Target: hydrogenase 3 maturation endopeptidase HyCI, from an archaeon: MMNLDELAALLTDRSVIVGVGNDIKGDDAVGPMIAAALSSRFTTFDGATVPEAYIPAIREQAPDIVVFIDAARMGGSPGSVGIFTRSEVGGTLFSTHSMPLSTMARYLEGEVGCTVYIIGIEPKSFGFGEPISPEVGQSAQSIITIFGGKNVR
Starting binder, a minibinder of 93 residues: SRRRRRLLILAIRLAFALRFYVLVMSSDSDDDDREEAEALARYYASRGIAEFPDADDEREVLRRIDNGEPISEPQVERVLRRFFRRVARRLRR

Folding the sequences together gives this model.
């Protein structure tokens, strides 16, 4: 199983990070928040709830790796982080606010030829107008520190 | 506006669903990928029909899926161009 340090070591200056989520719904803001924080080190997109709108821009970057970051219920405690390939996420579930990320990954891998990773962060709550919870915020900061500290070549 | 945003999101998702369908059906994909691509194409084509009763291109997509007939990239581009034209016309009123 891949950890954050191992994934960070694969990233290059061609790698793309896509944050996914509704930034006014508590922990659902975590993906966009991380993408924004990493924008000085990587090409990033705030995909909000329609990440598929950015496929043309992603394709234009000719990326080697695309990383989606999203709040995801994985059966862990709040703030737990999982790193998944397309095949590990499963392909039959539709999100209520976006196309399934596994479907996006399948398309990008086939059409663009990049490798796709999905970082899921276990949410605590999705309350309207709520800030990101302390547990999710700590995990987000760890990701920002690890990815932002790597020498991107 | 909310209506503008909703129609634009539908257009983006229809575009993705149809392009994903063409990709999957033209490749050596497993049955789960094929079922997902078919479900997405049916769903968003049906959403287009519900929004625009004169959505003949979307009906043809559903007919081809039902009959196991292929859908080509030029056909997808025509469907999307006409759908976006209907959206633009609706938003002008």
């Amino acid at each position: 199983m891949m950890n954050l340090d191992e994934l960070a070591a694969l990233l290059t200056d061609r790698s793309v990070i896509v944050g996914v989520g509704n930034d006014i719904k508590g922990d659902d803001a975590v993906g966009p928040m991380i993408a924004a924080a990493l924008s000085s080190r990587f090409t990033t997109f705030d995909g909000a709830t329609v990440p598929e709108a950015y496929i043309p821009a992603i394709r234009e970057q000719a990326p080697d790796i695309v990383v989606f970051i999203d709040a995801a219920r994985m059966g862990g405690s709040p703030g737990s982080v999982g790193i998944f390939t397309r095949s590990e996420v499963g392909g039959t579930l539709f999100s209520t606010h976006s196309m399934p990320l596994s479907t996006m990954a399948r398309y990008l891998e086939g059409e663009v030829g990049c490798t796709v990773y999905i970082i899921g962060i276990e949410p605590k709550s999705f309350g309207f107008g709520e800030p990101i919870s302390p547990e999710v915020g700590q995990s987000a900061q760890s990701i920002i520190t690890i990815f932002g500290g790597k020498n991107v070549r | 506006s909310r209506r503008r945003r909703r129609l634009l999101i539908l257009a983006i998702r229809l575009a993705f669903a149809l392009r994903f369908y063409v990709l999957v059906m033209s490749s050596d994909s497993d049955d789960d990928d094929r079922e997902e691509a078919e479900a997405l194409a049916r769903y968003y084509a049906s959403r287009g029909i519900a929004e625009f009763p004169d959505a003949d291109d979307e009906r043809e997509v559903l007919r081809r899926i039902d009959n196991g007939e292929p859908i080509s990239e030029p056909q997808v581009e025509r469907v999307l161009r006409r759908f976006f034209r209907r959206v633009a016309r609706r938003l002008r009123r």

The structures and the changes in binding described here are what a computational model predicts, not what anyone has observed.

### Design 1: Leu23Lys, Val24Glu

The starting design is the first incumbent, and this pair of mutations in the binder's helix 1 is predicted to diminish binding greatly. The incumbent stays. Leu23 rests against the target's Tyr107 and Gly110, while Val24 only grazes Arg106. With Lys23 and Glu24 the model finds no placement it trusts, so the new contacts are unknown. A likely reason is that charged Lys23 is a poor replacement for a greasy side chain against Tyr107.

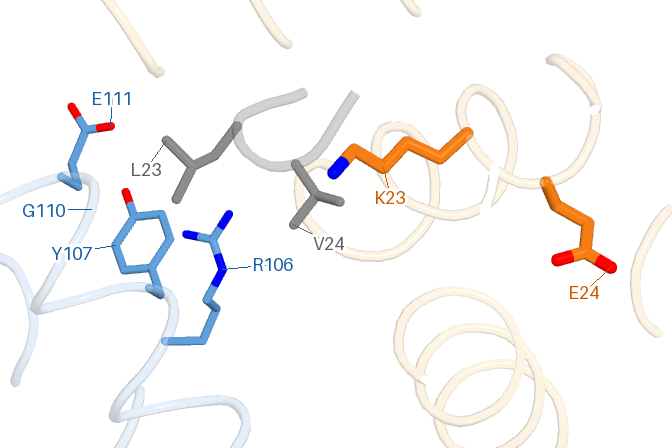
Leu23Lys and Val24Glu, with the variant laid onto the earlier design's pose: old side chains gray, new ones orange, and target residues Arg106, Tyr107, Gly110 and Glu111 blue. The close-ups each come from a single predicted structure, whose polar contacts are dashed; the text counts only contacts that most of the models share.

### Design 2: Ile9Leu, Arg13Glu, Glu36Asp, Tyr44Met

Computed binding goes down sharply with these four mutations, and the incumbent is kept. In helix 1, Ile9 touches the target's Val50, and Arg13 forms a salt bridge with Glu52 and hydrogen-bonds to the backbone of Thr49. In helix 2, Glu36 hydrogen-bonds to Thr103 and Tyr44 lies on Met99. None of this survives in a pose the model can vouch for. Arg13Glu is the likeliest culprit, since it sets a negative charge against Glu52, but the four changes were not separated.

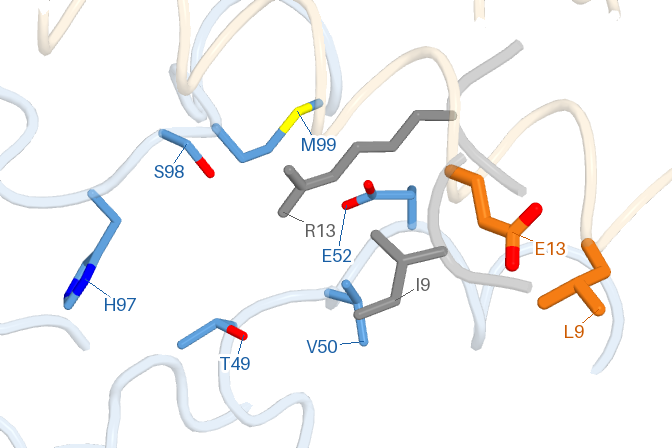
Arg13Glu and Ile9Leu, with target residues Thr49, Val50, Glu52, His97, Ser98 and Met99.

### Design 3: Ile12Ala, Arg19Tyr, Leu91Ile

This design is far inferior to the incumbent by the score, so nothing is carried forward. Ile12, in helix 1, fills a space beside the target's Val50, Glu52 and Ala53. Arg19, further along the same helix, has only a marginal contact with Tyr107, and Leu91, in helix 4, has no steady contact with the target. The variant's position on the target is uncertain. Ala12 is smaller and may give up useful contact, though any of the three could be responsible.

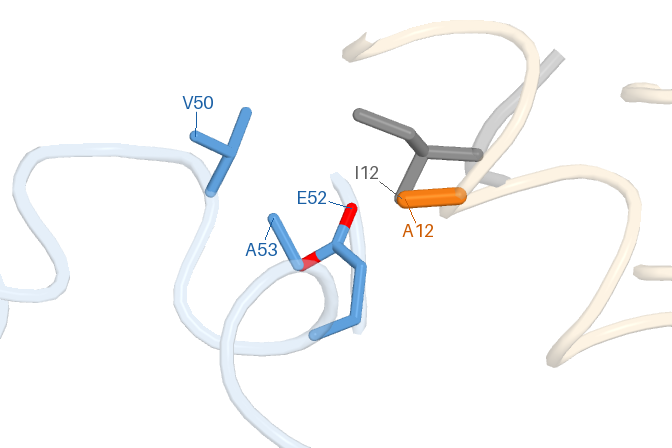
Ile12Ala, with target residues Val50, Glu52 and Ala53.

### Design 4: Leu23Ile, Asp33Glu

The modelled interaction gets much weaker, and the incumbent remains in place. Leu23 covers the target's Tyr107 and Gly110 from helix 1, and Asp33, in helix 2, forms a salt bridge with Arg106. Both mutations look mild: Ile is as greasy as Leu, and Glu keeps the negative charge. The model nevertheless loses its confidence in the pose, and the known contacts do not explain why.

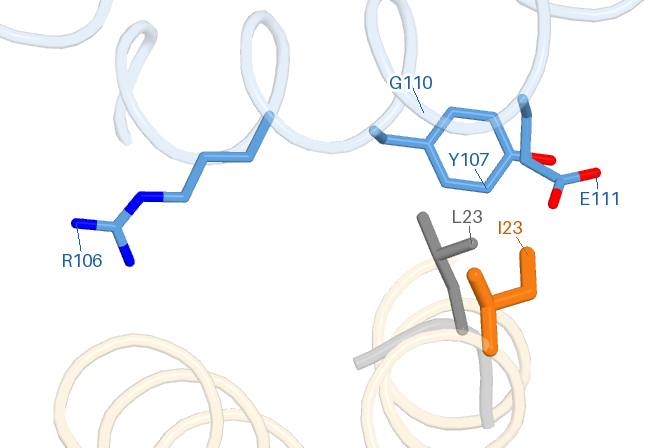
Leu23Ile, with target residues Arg106, Tyr107, Gly110 and Glu111.

### Design 5: Phe20Tyr, Val22Ala

Here too the design is predicted to bind far more weakly, which leaves the incumbent unchanged. Phe20, in helix 1, lies against the target's Thr103, Arg106 and Tyr107; Val22, on the same helix, makes no steady contact with the target. Tyr20 would keep the aromatic ring and add a hydroxyl, so a large loss is surprising. Without a dependable pose, the contacts cannot say which mutation matters.

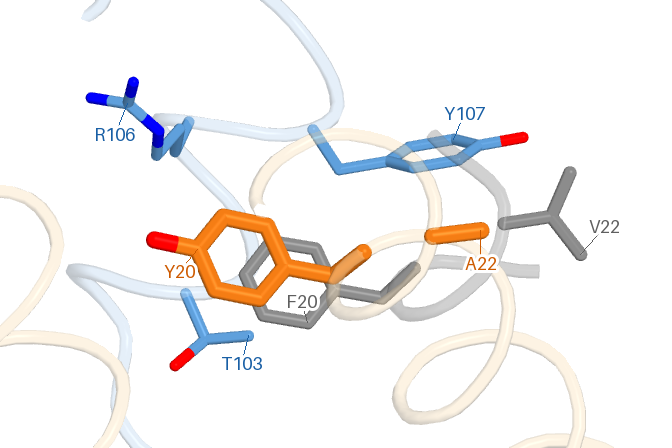
Phe20Tyr and Val22Ala, with target residues Thr103, Arg106 and Tyr107.

### Design 6: Phe16Thr, Phe20Leu

Together these mutations are predicted to diminish binding by a wide margin, and the incumbent holds. Phe16 has the broadest contact in helix 1, reaching the target's Glu52, Ile55, Met99, Thr103, Met104 and Tyr107. Phe20, one turn on, meets Thr103, Arg106 and Tyr107. The model no longer places the binder with any certainty. Both aromatic rings are gone, and small, polar Thr16 probably cannot fill the space Phe16 occupied.

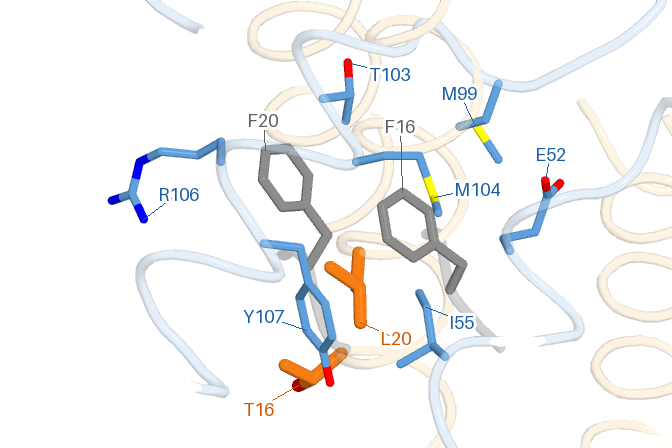
Phe16Thr and Phe20Leu, with the variant laid onto the earlier design's pose, and target residues Glu52, Ile55, Met99, Thr103, Met104, Arg106 and Tyr107.

### Design 7: Ile9Asp, Glu36His, Leu40Trp

Computed binding drops a long way, so these mutations are set aside. In the incumbent, Ile9 in helix 1 touches the target's Val50; in helix 2, Glu36 hydrogen-bonds to Thr103 and Leu40 sits on Met99. The replacements have no reliable contacts to compare. Asp9 would bring a charge to greasy Val50, which may contribute, but the other two mutations could matter as much.

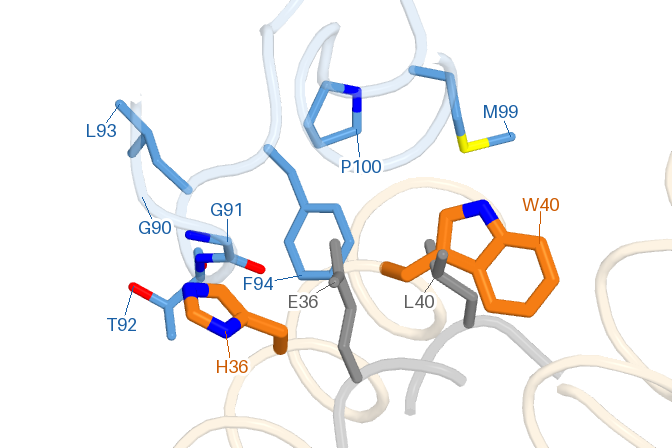
Glu36His and Leu40Trp, with the variant laid onto the earlier design's pose, and target residues Gly90, Gly91, Thr92, Leu93, Phe94, Met99 and Pro100.

### Design 8: Ser27Arg, Leu40Asp

By the score this pair is far inferior, and the incumbent stands. Ser27, in the loop after helix 1, hydrogen-bonds to the target's Arg106, and Leu40, in helix 2, rests on Met99. The variant yields no trustworthy pose. Each mutation plausibly puts charge in the wrong place: Arg27 near a target arginine, Asp40 beside a greasy methionine.

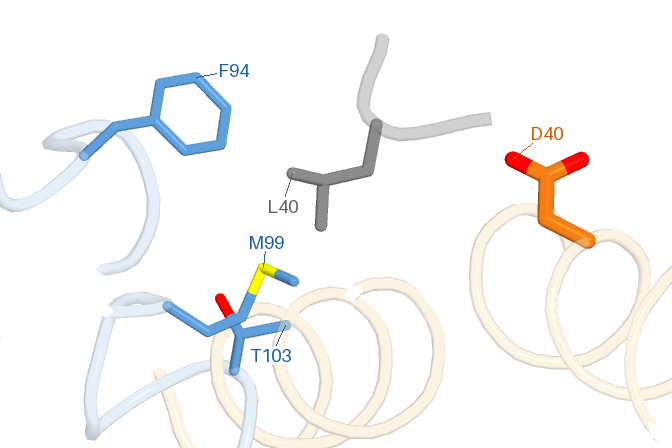
Leu40Asp, with the variant laid onto the earlier design's pose, and target residues Phe94, Met99 and Thr103.

### Design 9: Ile12Asp, Phe20Leu, Asp33Tyr

The model expects much weaker binding from this trio, and the incumbent is retained. In helix 1, Ile12 meets the target's Val50, Glu52 and Ala53, and Phe20 meets Thr103, Arg106 and Tyr107; in helix 2, Asp33 pairs with Arg106. No firm pose emerges for the variant. Charge seems a fair explanation, as Asp12 would approach Glu52 while Tyr33 could not replace the salt bridge to Arg106.

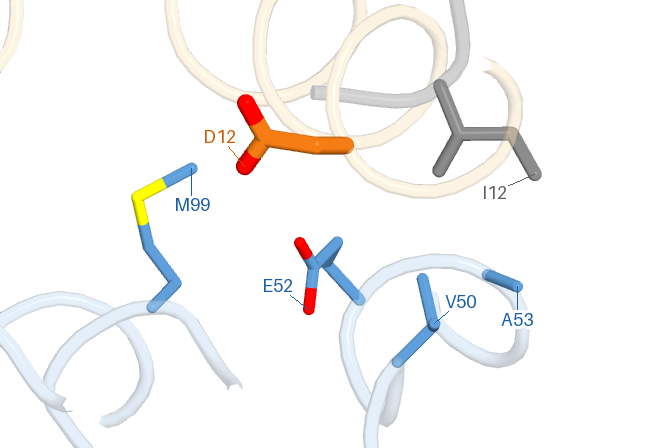
Ile12Asp, with the variant laid onto the earlier design's pose, and target residues Val50, Glu52, Ala53 and Met99.

### Design 10: Ile12Ala, Leu23Phe, Asp66Glu

This combination is predicted to boost binding and becomes the new incumbent. In helix 1, Ala12 keeps only the contact with the target's Ala53, while Phe23 adds Arg106 and Glu111 to the Tyr107 and Gly110 that Leu23 already touched. Residue 66, in helix 3, has no steady contact before or after. Hydrogen bonds from Arg13 to the Thr49 backbone and from Ser27 to Arg106 disappear. The larger, aromatic Phe23 may more than repay those losses, though it was not tried alone.

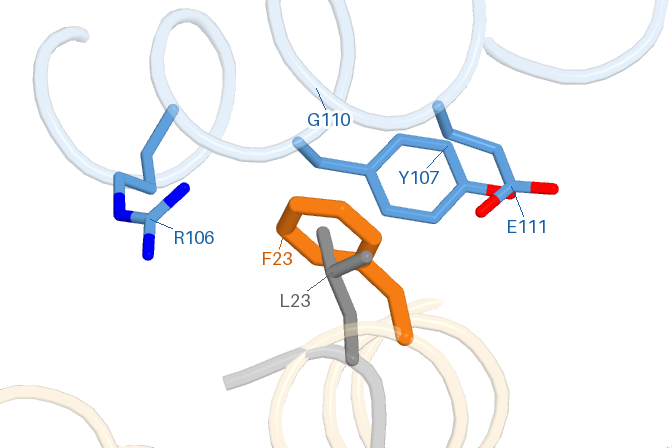
Leu23Phe, with target residues Arg106, Tyr107, Gly110 and Glu111.

### Design 11: Ile9Thr, Phe20Tyr

The modelled interaction gets stronger again, and both helix 1 mutations are carried forward. Their contacts hardly change: Thr9 still touches the target's Val50, and Tyr20 still lies against Thr103, Arg106 and Tyr107. Arg13 regains its hydrogen bond to the Thr49 backbone, which may account for part of the gain. Phe20Tyr came with a large loss beside Val22Ala, so its effect appears to depend on its company.

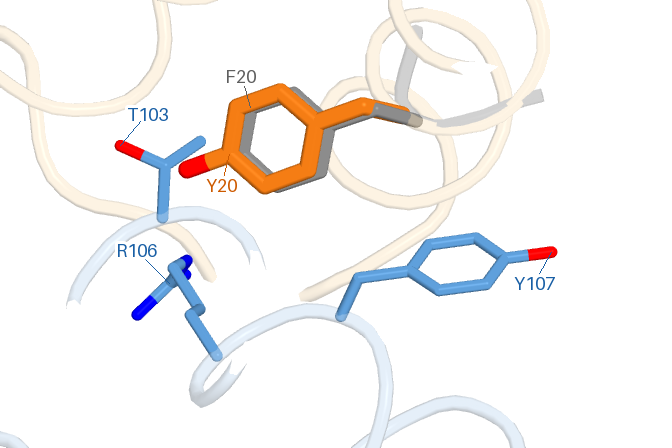
Phe20Tyr, with target residues Thr103, Arg106 and Tyr107.

### Design 12: Val24Ile, Ser26Arg, Asp33Glu, Asn67Arg

With these four mutations the binder is predicted to bind more tightly, and it takes over as the incumbent. Ile24, in helix 1, now settles against the target's Arg106, which Val24 only grazed. Arg26, at the end of that helix, forms a salt bridge with Glu111, where Ser26 had no steady contact. Glu33, in helix 2, keeps Asp33's salt bridge with Arg106. Arg67, in helix 3, reaches nothing on the target, and Ser29 loses its hydrogen bond to Arg106. The new pairing of opposite charges at Glu111 is a plausible source of the gain.

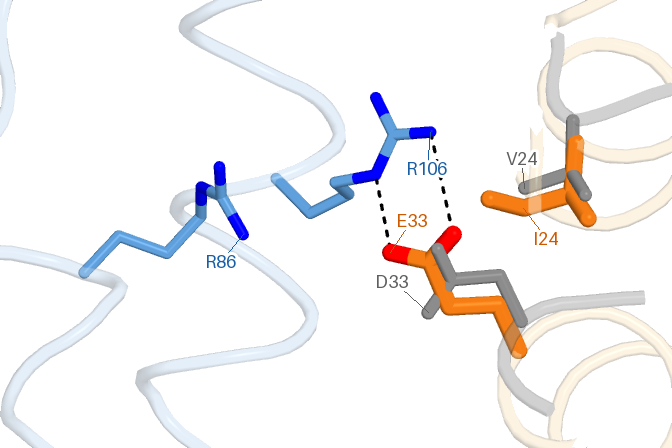
Asp33Glu and Val24Ile, with target residues Arg86 and Arg106.

### Design 13: Arg19Tyr, Ser27Val

Computed binding goes down heavily, and the incumbent is unchanged. Arg19, in helix 1, has been lying against the target's Tyr107; Tyr19 touches Met99 instead, in a pose that has shifted. Val27, in the loop, makes no steady contact, where Ser27 had a slight one with Arg106. Glu33 no longer lies against Arg106, nor Glu36 against Thr103. The loss probably reflects the displaced pose, but which mutation moves it is unclear.

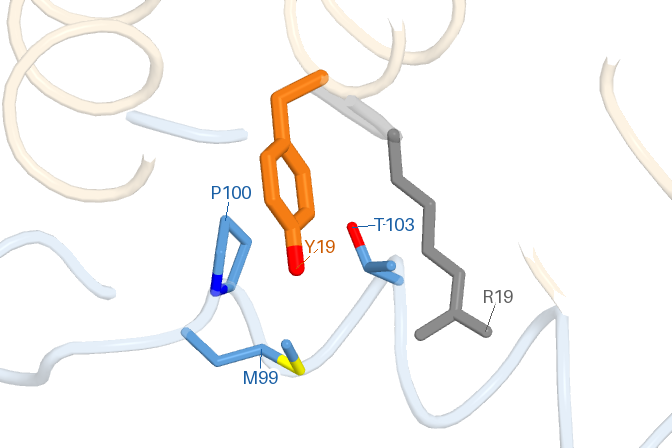
Arg19Tyr, with the old binder laid onto the new pose, and target residues Met99, Pro100 and Thr103.

### Design 14: Arg19Tyr, Glu73Ala

This design is inferior by the score, plainly though not drastically, and is not adopted. Tyr19 keeps the contact with the target's Tyr107 that Arg19 made. In helix 4, Ala73 removes a negative charge that sat close to Glu111, a change that might have been expected to help. The contacts listed do not explain the loss.

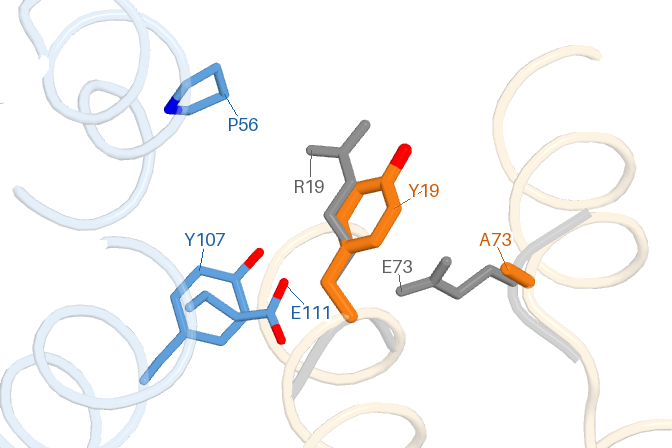
Arg19Tyr and Glu73Ala, with target residues Pro56, Tyr107 and Glu111.

### Design 15: Phe16Trp, Phe23Tyr

Both mutations keep an aromatic ring in helix 1, yet the design is predicted to bind far more weakly, and the incumbent stays. Trp16 retains all of Phe16's contacts and gains a hydrogen bond to the target's Thr103. Tyr23 gains one to Arg106 but no longer touches Gly110. Elsewhere, Ala12 leaves Ala53 and Arg13 leaves Glu52 and Met99, while Leu40 picks up Pro100. The bulk of Trp16 may push its neighbors away.

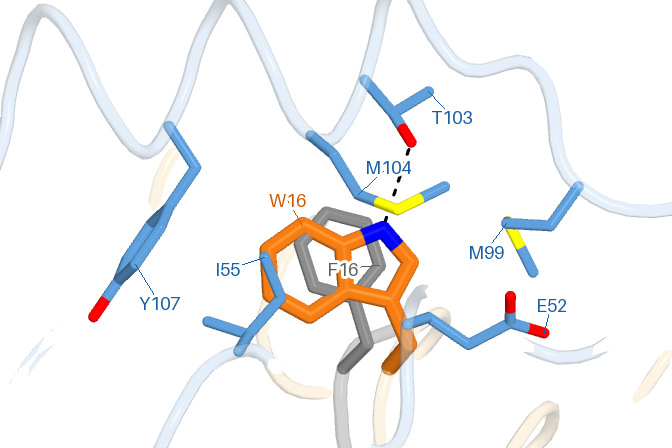
Phe16Trp, with target residues Glu52, Ile55, Met99, Thr103, Met104 and Tyr107.

### Design 16: Phe23Asn, Ser29Ala, Tyr44Glu

A large fall in predicted binding follows, so the incumbent is kept. Phe23, in helix 1, spans the target's Arg106, Tyr107, Gly110 and Glu111; Tyr44, in helix 2, lies on Met99; Ser29, in the loop, has only a faint contact with Arg106. The new pose is too uncertain to interpret. Small, polar Asn23 probably cannot cover what Phe23 covers, and Glu44 may add to the harm.

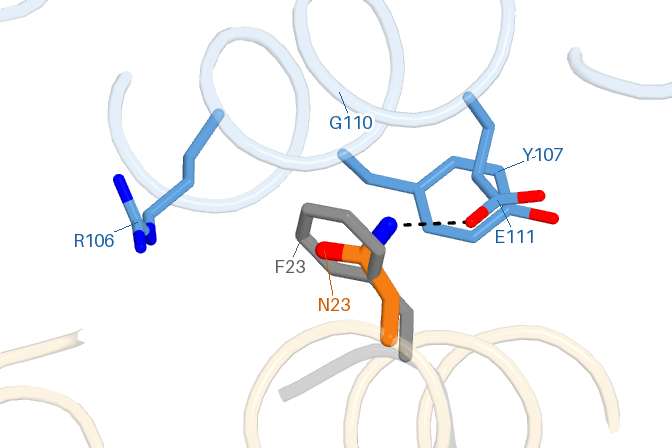
Phe23Asn, with target residues Arg106, Tyr107, Gly110 and Glu111.

### Design 17: Arg13Glu, Phe23Tyr, Asp28Ser, Ser29Gln

The modelled interaction becomes clearly weaker, and the incumbent survives. Glu13, in helix 1, trades Arg13's salt bridge for a like charge close to the target's Glu52, though it hydrogen-bonds to Ser98. Tyr23 keeps all of Phe23's contacts and adds a hydrogen bond to Arg106. In the loop, Ser28 still grazes Arg106, and Gln29 has no steady contact. Repulsion at Glu52 is the likeliest reason.

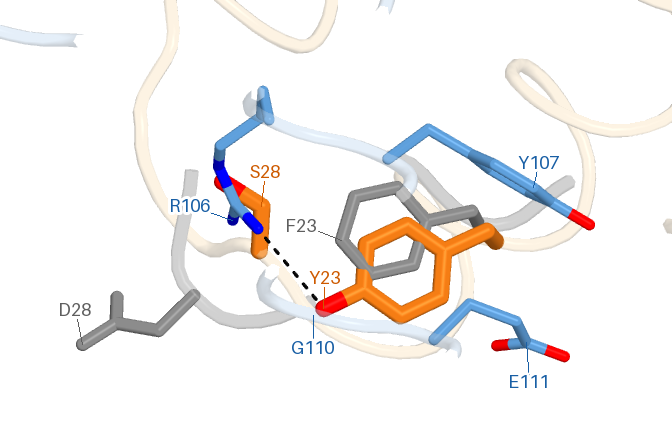
Phe23Tyr and Asp28Ser, with target residues Arg106, Tyr107, Gly110 and Glu111.

### Design 18: Arg19Trp, Phe23Lys

This pair in helix 1 is predicted to diminish binding severely, and it does not displace the incumbent. Arg19 lies against the target's Tyr107, and Phe23 against Arg106, Tyr107, Gly110 and Glu111. No convincing pose replaces them. Lys23 gives up the aromatic surface and brings a positive charge near Arg106, a plausible cause, although Arg19Trp may share in it.

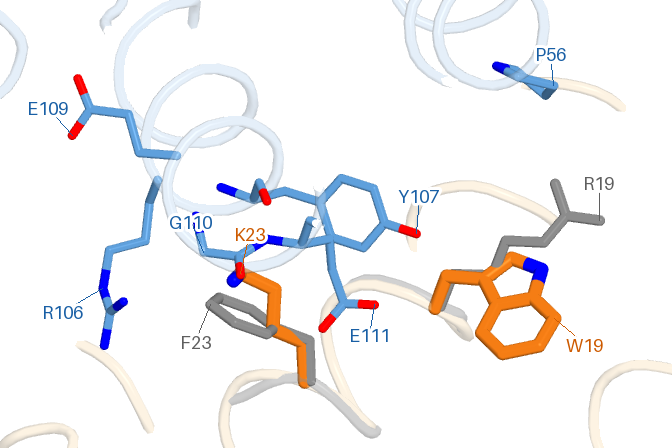
Phe23Lys and Arg19Trp, with the variant laid onto the earlier design's pose, and target residues Pro56, Arg106, Tyr107, Glu109, Gly110 and Glu111.

### The final design

The overall best is Design 12, whose computed binding is far stronger than that of the starting design.

Final binder: SRRRRRLLTLAARLAFALRYYVFIMRSDSDDDEREEAEALARYYASRGIAEFPDADDEREVLRRIERGEPISEPQVERVLRRFFRRVARRLRR

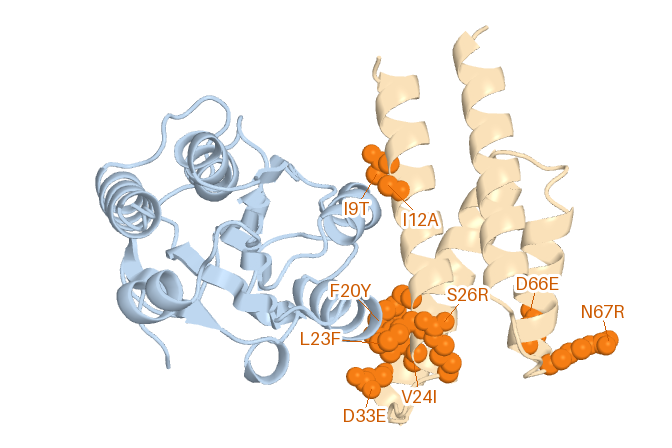
The whole final complex, with the target pale blue, the binder pale orange, and the side chains that differ from the start shown as orange spheres.

### What this target wants from a binder

The predictions favor a binder whose helix 1 carries most of the interface. Its center wants aromatic side chains: Phe16 against the target's Met99, Met104 and Tyr107, Tyr20 against Thr103, Arg106 and Tyr107, and Phe23 over Tyr107 and Gly110. At position 16, both Thr and the larger Trp appear only in losing designs. At 23, so do Lys, Asn, Ile and Tyr, always with other mutations. Position 20 accepts Tyr in one combination but not in another, and Leu there has only accompanied losses.

Charge should complement the target. Arg13 suits Glu52, Arg26 suits Glu111, and an acid at 33 suits Arg106; Glu at 13 is best avoided. Arg19 also seems worth keeping, since every design that replaces it with Tyr or Trp loses, though never in isolation.

The edge of helix 1 is more forgiving: Thr9 and Ala12 both occur in the best design, while Asp at either position accompanies large losses. In helix 2, Glu36, Leu40 and Tyr44 are safest left alone, with Leu40 and Tyr44 resting on Met99, where an added charge looks unwelcome. A new hydrogen bond is no guarantee of tighter predicted binding, as the designs with Tyr23 show.